# An antibody Fv against a DUF1934 protein from Sharpea

The surface covered by this antibody Fv was mostly β-strand, with a short loop to one side. It belonged to a DUF1934 domain-containing protein from Sharpea, and it mixed hydrophobic side chains with acidic and basic ones. All structures and effects described here were computed from predicted interfaces, and none was measured.

Target sequence: MNKKYIYKSVINHGSFKESVSYEEKGKYHYDQGNHVVKFVSNGEKFEISYNDHHVSLKHGQSNLFLSTFEEIENDYVTQYGVMHLTTRVLKLESAENKLSLIYELVVQGEVVSTVYIMLRGQELSDEA

Starting Fv: VH: EVQLQQSGAELVRPGALVKLSCKASGFNFTNLQIHWVKQRPEQGLELIGWIEIYNGKTIYDPKFQDKASITADTSSNTAYLQLSSLTSEDTAVYYCARLSLISESYWGQGTTLTVSS VL: DIKMTQSPSSMSASLGESVTITCKASRDIYLYLSWYQQKPWKSPKTLIYYTNYLNDGVPSRFSGSGSGQDYSLTISSLESDDTATYYCLQSGSTLDTFGSGTKLELK

Predicted starting complex, target first:
């Protein structure tokens, strides 16, 4: 199922922030209890898989796993190597084609970043 | 079909303890969060705290940490607000709500608590 | 904890006018802001979520805007049914915080 997706992400590192906002055509499907949204932005593939308790954020070769039940240790691939990050979910709301997420990145017991994600699907322009 | 049903009005004396209830129905309760909100007469809305009804995990506004206790019974999908050492400052309408950033929020009908000497 | 400063606390306006209510957060809340309408003796109702998304059934004369710490609700072409108290709510941290409210009355 094809929709236009608005994806907003802010990573707050304390002393500075990084933000992105993408608006792309994407595909939706539901697979084994997960909402799955796929889109491409600037040549990079994004795949966001989520339900009420778990989120998988994939782009390029990088993948982050998040859970409301526990902190998750992740081996996160960057252009500078593999980072060992722990994710801690603060808030998660999910629905078909919608995700609101706030999580922390934790390194050696210290919160190094807070990440804010909003994903929304909307109908492509058509005659209703 | 989604509903938050609150317990009836309470009239109590200072120093007493009261337990208010909020029954959720029509929700997908695997990740249901219930917020408790206080509104004193002719005053604004104040968040007391919230609970993940499914697992009992709570967050409180520090202002209410020594006044309020939020619990849940997952078998009945019911959240509870217990208020202790009641004073006239606790006279208010208490709402339960499921507040949302991605869709409509749902509110209970409110429970009036009157603390009268 | 995030402090919300809502203004004005009350206002009067005429039918057909436009009004703007503001909320300022003590830190960036990353568009995690909602607006609620409450009429006397009623539970609040959602007007807007995530800064500018209009809830189903809410008239298009309501609009939201803002970013960072500064957010506003605009009601254009006021109608008598708009007499109510309006609250913002930030959800940019684990503890949500309401603004103090704005009582709107028609002259």
């Amino acid at each position: 199922m094809n929709k236009k997706y608005i994806y907003k992400s802010v990573i707050n590192h304390g002393s500075f922030k990084e933000s992105v906002s993408y608006e792309e055509k994407g595909k939706y499907h539901y697979d084994q209890g997960n909402h799955v949204v796929k889109f491409v932005s600037n040549g990079e593939k994004f795949e966001i898989s989520y339900n009420d308790h778990h989120v998988s954020l994939k782009h390029g070769q990088s993948n982050l796993f998040l859970s409301t039940f526990e902190e998750i240790e992740n081996d996160y691939v960057t252009q500078y190597g593999v980072m060992h990050l722990t994710t801690r979910v603060l808030k998660l709301e999910s629905a078909e084609n919608k995700l609101s997420l706030i999580y922390e990145l934790v390194v050696q017991g210290e919160v190094v970043s807070t990440v804010y994600i909003m994903l929304r699907g909307q109908e492509l322009s058509d005659e209703a | 079909e989604v509903q938050l049903q609150q317990s009836g009005a309470e009239l109590v004396r200072p120093g007493a303890l009261v337990k208010l209830s909020c029954k959720a129905s029509g929700f997908n309760f695997t990740n249901l969060q219930i917020h408790w909100v206080k509104q004193r007469p002719e005053q604004g809305l104040e968040l007391i705290g919230w609970i993940e009804i499914y697992n009992g995990k709570t967050i409180y506004d520090p202002k209410f940490q020594d006044k309020a206790s939020i619990t849940a019974d997952t078998s009945s999908n019911t959240a509870y607000l217990q208020l202790s050492s009641l004073t006239s400052e606790d006279t208010a309408v208490y709402y339960c709500a499921r507040l949302s950033l991605i869709s409509e929020s749902y509110w209970g009908q409110g429970t009036t608590l009157t603390v009268s000497s | 904890d995030i402090k919300m400063t809502q203004s004005p606390s009350s206002m009067s306006a005429s039918l057909g006018e436009s009004v703007t209510i503001t909320c300022k957060a003590s830190r960036d809340i990353y568009l995690y802001l909602s607006w609620y309408q409450q009429k006397p003796w009623k539970s609040p109702k959602t007007l807007i979520y995530y800064t500018n998304y209009l809830n189903d059934g809410v008239p298009s004369r309501f609009s939201g805007s803002g970013s960072g710490q500064d957010y506003s609700l605009t009601i254009s072409s006021l109608e008598s049914d708009d007499t109510a108290t309006y609250y913002c709510l930030q959800s940019g941290s684990t503890l949500d915080t309401f603004g103090s409210g704005t009582k709107l009355e028609l002259k």

Numbering is sequential along each chain rather than by an antibody convention. Binder residues are marked VH or VL, and unmarked residues belong to the target.

In the starting model, CDR-H1 met the loop at Asp52 and His53, while CDR-H3 lay along Glu93, Ser100 and Met118. CDR-L1 covered Val10, Ile102 and Tyr116, CDR-L2 reached Met118 and Arg120, and CDR-L3 faced Lys91. Each design was made from the best sequence so far, called the parent sequence, and compared with it.

## Design 1

With VL Asp96→Tyr, the modelled interface deteriorated. The CDR-L3 aspartate had formed a salt bridge with Lys91, whereas tyrosine packed against the lysine and hydrogen-bonded to it. Other contacts shifted: VH Gln33 gained a hydrogen bond to Lys91, but VH Ile102 lost its hold on Lys98 and Met118. Neutral partners probably could not replace a complementary charge beside this lysine. The swap was dropped.

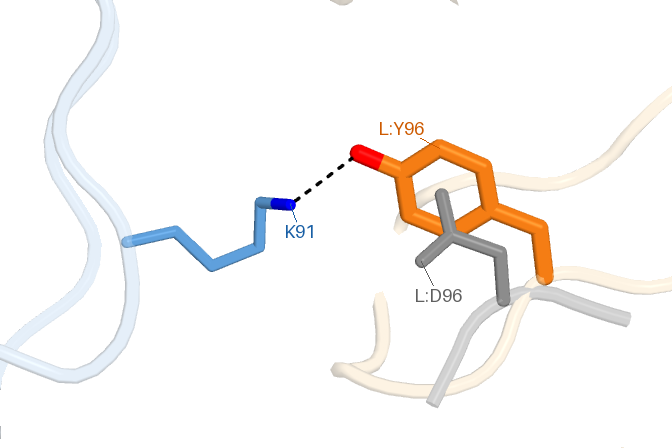
VL Asp96→Tyr beside Lys91, with the old side chain gray, the new one orange and the target blue. Throughout, dashed lines are the polar contacts of just the one model drawn; only those that persist from model to model count as bonds in the text.

## Design 2

VH Leu101→Thr + VL Tyr30→Phe + VL Tyr53→Lys gave a far poorer predicted binder. In the parent sequence, VH Leu101 had bonded to Glu93 through its backbone, VL Tyr30 had bonded to Asn12, and VL Tyr53 had rested against Arg120. Phenylalanine lacks the hydroxyl for Asn12, and lysine would bring positive charge near the arginine. Either might have hurt, but the model found no reliable placement for this Fv, leaving the cause open. None of the swaps was kept.

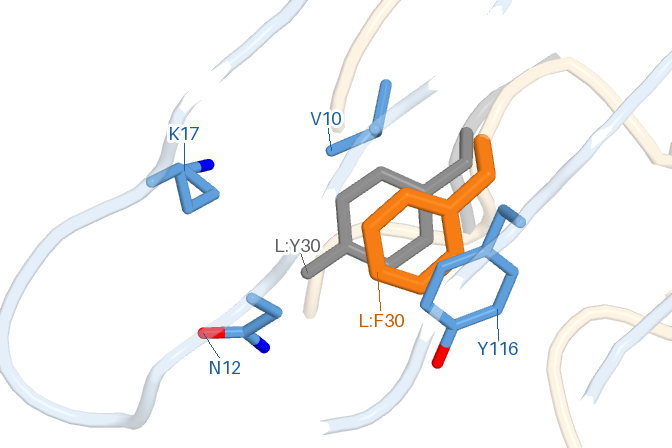
VL Tyr30→Phe, overlaid on the parent pose, with Val10, Asn12, Lys17 and Tyr116.

## Design 3

The Fv carrying VH Thr30→Ser + VH Leu99→Asp + VH Leu101→Tyr was predicted to bind much worse. VH Thr30 had hydrogen-bonded to Asp52 and His53, while the leucines lay by Glu93, with VH Leu99 only grazing it. An aspartate there might repel the glutamate, and tyrosine might crowd CDR-H3. No trustworthy complex emerged to test these ideas, and the parent sequence stayed.

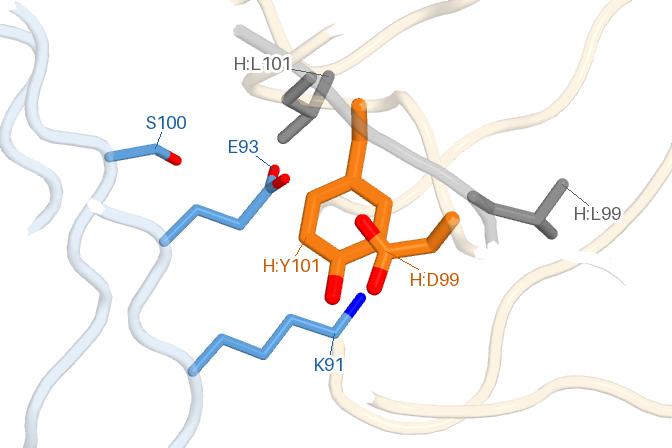
VH Leu101→Tyr and VH Leu99→Asp, overlaid on the parent pose, near Lys91, Glu93 and Ser100.

## Design 4

VH Leu101→Lys left predicted binding about the same. The lysine preserved the backbone hydrogen bond to Glu93 and added a salt bridge to it. Meanwhile, VL Tyr32 traded contacts with Leu101 and Tyr116 for contacts with Ser100. Glu93 already had a charged partner in VH Arg98, which may explain why another brought little. Leucine was retained.

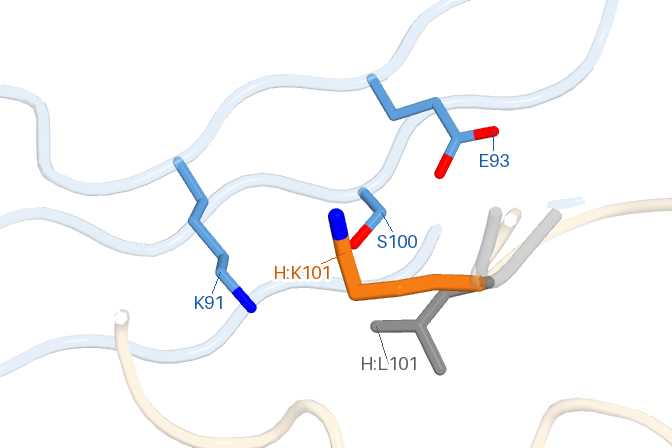
VH Leu101→Lys with Lys91, Glu93 and Ser100.

## Design 5

After VL Gly92→Phe, the modelled interface deteriorated sharply. This CDR-L3 glycine had made only glancing contact with Ile102 and Tyr116. Although those neighbors offered a hydrophobic surface, a rigid benzyl group was probably too large for the space. That remained an inference, since the variant could not be placed with confidence, and it was discarded.

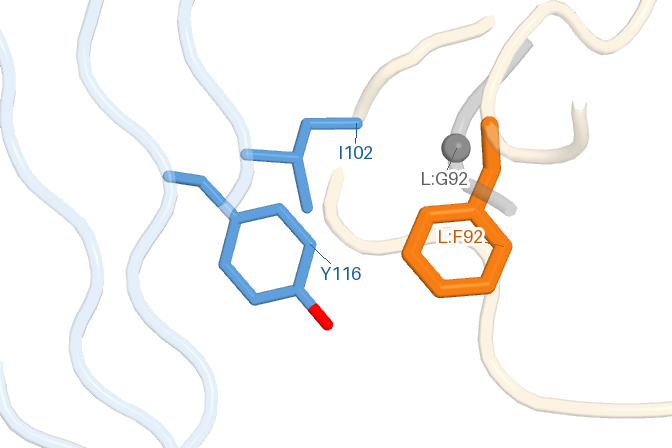
VL Gly92→Phe with Ile102 and Tyr116.

## Design 6

VH Asn31→His produced a comparable predicted binder. The CDR-H1 asparagine had bonded to the backbone of Asp52 and packed against Asp52 and His53. Histidine still bonded to and packed on Asp52 but let go of His53, while VH Tyr54 picked up Thr68. One polar residue apparently served as well as the other at this loop, and the parent sequence stood.

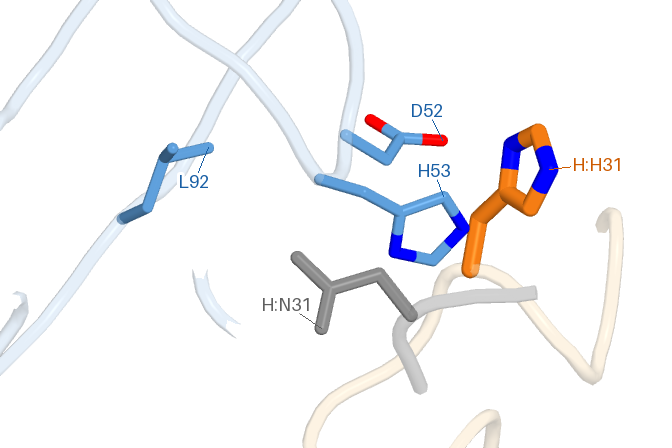
VH Asn31→His near Asp52, His53 and Leu92.

## Design 7

Combining VH Tyr54→Arg + VL Ser91→Asp + VL Asp96→Gln yielded a poorer predicted binder. The CDR-H2 arginine packed on His53 and Phe69, as tyrosine had. In CDR-L3, the salt bridge to Lys91 moved to the new VL Asp91, the backbone hydrogen bond made by VL Ser91 vanished, and VL Gln96 scarcely reached the lysine. The position of the acid may therefore have mattered, although no swap was isolated. All were set aside.

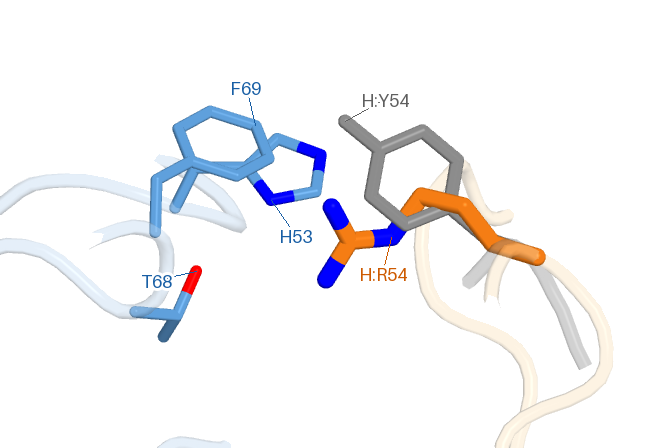
VH Tyr54→Arg beside His53, Thr68 and Phe69.

## Design 8

With VL Tyr32→Phe, the modelled interface was essentially as good as before. Removing the hydroxyl from this CDR-L1 residue abolished hydrogen bonding to the backbone of Leu101 and Ile117, but the ring still packed on Ile102 and Tyr116. Elsewhere, VH Tyr54 lost touch with Phe69. The ring seemed to supply most of the value at VL position 32, perhaps because burying a hydroxyl costs about as much as its bonds repay. Tyrosine remained.

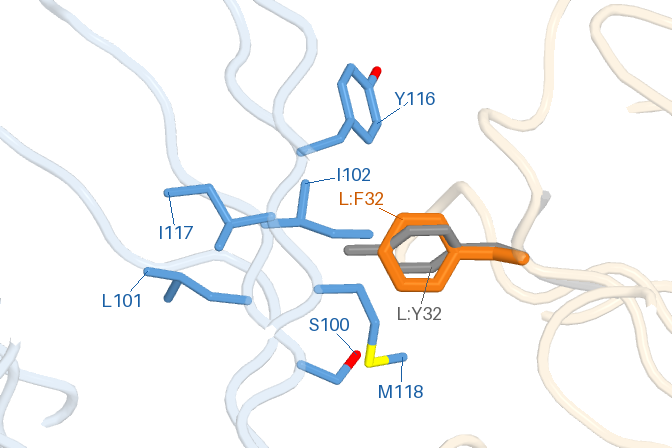
VL Tyr32→Phe among Ser100, Leu101, Ile102, Tyr116, Ile117 and Met118.

## Design 9

VH Asn31→Ile + VL Tyr30→Trp + VL Tyr50→Trp was predicted to bind far worse. Isoleucine kept the loop packing but lost the hydrogen bond to Asp52. VL Trp30 covered Lys8, Val10 and Tyr116, giving up Asn12 and Lys17. In CDR-L2, VL Trp50 left Lys8 and reached Lys98 and Arg120, while VH Ile102 came off Met118. Larger rings seemed to rearrange the packing at the expense of polar contacts, though their share of the loss was unknown. The combination was rejected.

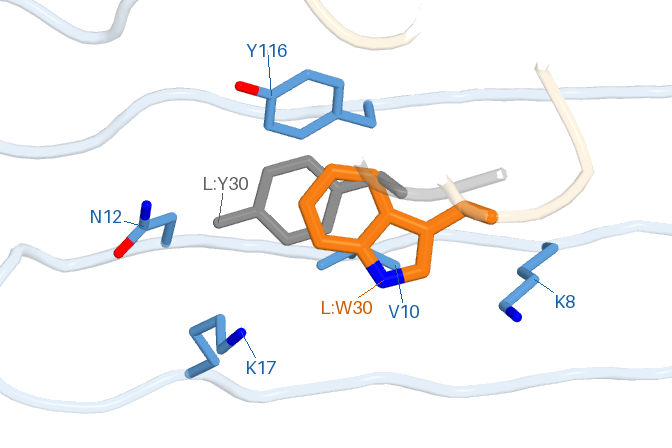
VL Tyr30→Trp with Lys8, Val10, Asn12, Lys17 and Tyr116.

## Design 10

The swap VL Tyr30→Lys made a much poorer predicted binder. Tyrosine had spanned Val10, Lys17 and Tyr116 while hydrogen-bonding to Asn12. Lysine held only Val10 and Tyr116, and nearby VL Tyr32 lost its bond to the Leu101 backbone. A flexible chain was probably a weak substitute for the flat ring and hydroxyl, and its charge may have been unwelcome near Lys17. The parent sequence was unchanged.

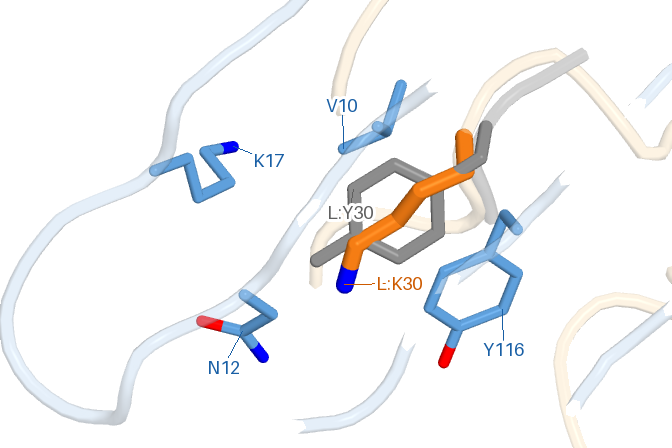
VL Tyr30→Lys against Val10, Asn12, Lys17 and Tyr116.

## Design 11

The modelled interface deteriorated with VL Tyr30→Met + VL Tyr50→Asp + VL Ser91→Gly. Methionine shifted toward Lys8 and Ser9, keeping Val10 but abandoning Asn12, Lys17 and Tyr116. Aspartate exchanged packing on Lys8 and Met118 for a salt bridge with Arg120, and glycine lost the backbone bond to Lys91. VH Ile102 also withdrew from Ser100 and Met118. The new charge pair apparently could not offset these combined losses, and nothing was carried forward.

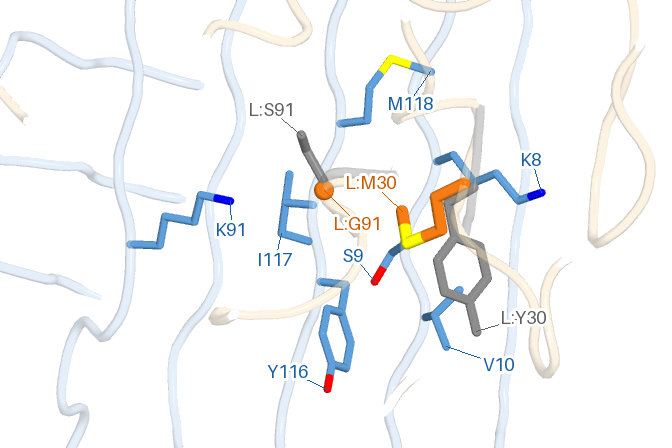
VL Tyr30→Met and VL Ser91→Gly, with the old binder overlaid on the new pose, near Lys8, Val10, Lys91 and Tyr116.

## Design 12

With VH Ile102→Arg, the Fv was predicted to bind far worse. This CDR-H3 isoleucine had nestled among Glu93, Ser94, Lys98, Ser100 and Met118, its backbone bonding to Lys98 and Arg120. A long cation probably fitted poorly into a snug site bordered by basic residues, even with Glu93 nearby. The prediction settled on no dependable arrangement, so the details were uncertain. Isoleucine stayed.

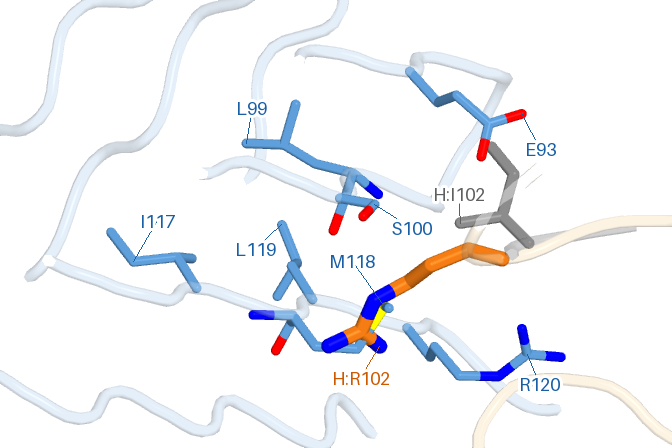
VH Ile102→Arg, overlaid on the parent pose, near Glu93, Ser100, Met118 and Arg120.

## Design 13

With VL Gly92→Val, the modelled interface improved. Where glycine had only brushed Ile102 and Tyr116, valine packed against Tyr116, although VL Thr94 lost its contact with Leu90. Set beside design 5, this suggested a small gap that a compact hydrophobic group could fill but phenylalanine could not enter. This design became the parent sequence.

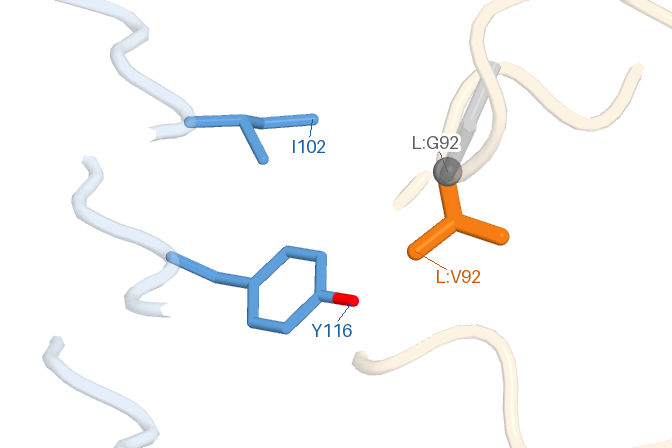
VL Gly92→Val next to Ile102 and Tyr116.

## Design 14

VL Tyr30→Phe + VL Tyr50→Leu + VL Tyr53→Ile resulted in a much poorer predicted binder. Phenylalanine preserved the ring packing but lost the bond to Asn12. In CDR-L2, leucine still touched Met118, and isoleucine kept Arg120 while losing Ile6. These modest changes did not fully explain so large a decline. The missing hydroxyl or the smaller CDR-L2 side chains may have contributed, and all the tyrosines were retained.

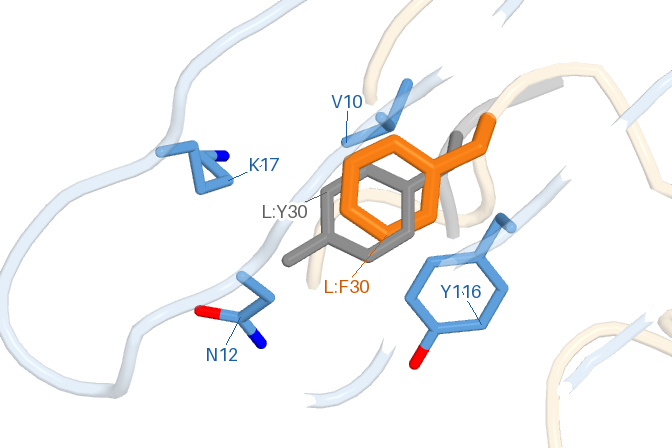
VL Tyr30→Phe with Val10, Asn12, Lys17 and Tyr116.

## Design 15

The Fv with VH Tyr54→Phe + VH Leu101→Ile + VL Asp96→Glu was predicted to bind better. Unlike the tyrosine on His53 and Phe69, VH Phe54 made no persistent target contact. Isoleucine kept the backbone bond to Glu93 and the packing on Met118, and glutamate kept the salt bridge to Lys91. The contacts did not explain the gain. A longer acid or a β-branched side chain may have fitted more comfortably, but no swap could be credited alone. All were kept.

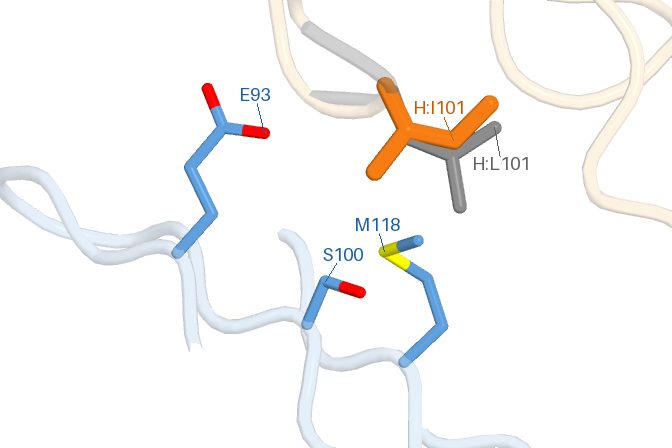
VH Leu101→Ile beside Glu93, Ser100 and Met118.

## The resulting Fv

Design 15 was the best overall, carrying VH Tyr54→Phe + VH Leu101→Ile + VL Gly92→Val + VL Asp96→Glu. It was a far better predicted binder than the starting Fv, and its interface was modelled with confidence.

Final Fv: VH: EVQLQQSGAELVRPGALVKLSCKASGFNFTNLQIHWVKQRPEQGLELIGWIEIFNGKTIYDPKFQDKASITADTSSNTAYLQLSSLTSEDTAVYYCARLSIISESYWGQGTTLTVSS VL: DIKMTQSPSSMSASLGESVTITCKASRDIYLYLSWYQQKPWKSPKTLIYYTNYLNDGVPSRFSGSGSGQDYSLTISSLESDDTATYYCLQSVSTLETFGSGTKLELK

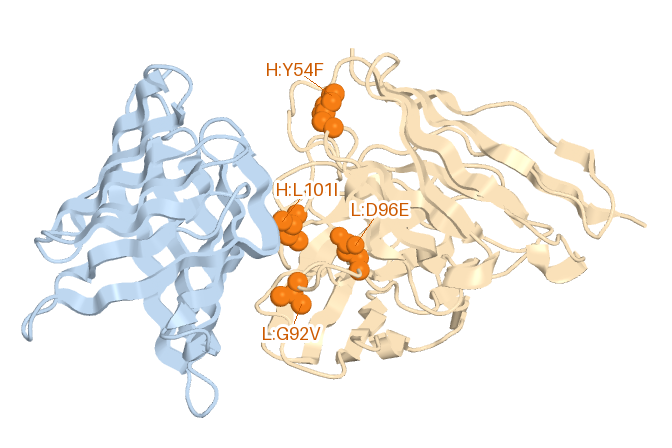
The final complex, with the target pale blue, the binder pale orange and the side chains that differ from the start shown as orange spheres.

## What the target asked of a binder

The predictions favored close-fitting side chains on the strands: isoleucine at VH 102 against Met118, tyrosine at VL 30 across Val10, Asn12 and Tyr116, and valine at VL 92 against Tyr116. At VL 32, an aromatic ring sufficed with or without its hydroxyl. The tyrosines at VL 50 and 53 also seemed worth keeping, although they were changed only in combinations.

Among polar contacts, the better models had an acid at VL 96 facing Lys91 and a hydrogen-bonding residue at VH 31 facing Asp52. Glu93 was held by VH Arg98, VH Ser100 and the backbone of VH 101, where leucine, lysine and isoleucine were all accommodated.

The predictions argued against positive charge at VH 102 or VL 30, a bulky ring at VL 92, and a neutral residue at VL 96. New salt bridges did not by themselves make a better predicted binder, whereas filling a small gap and preserving the existing contacts did.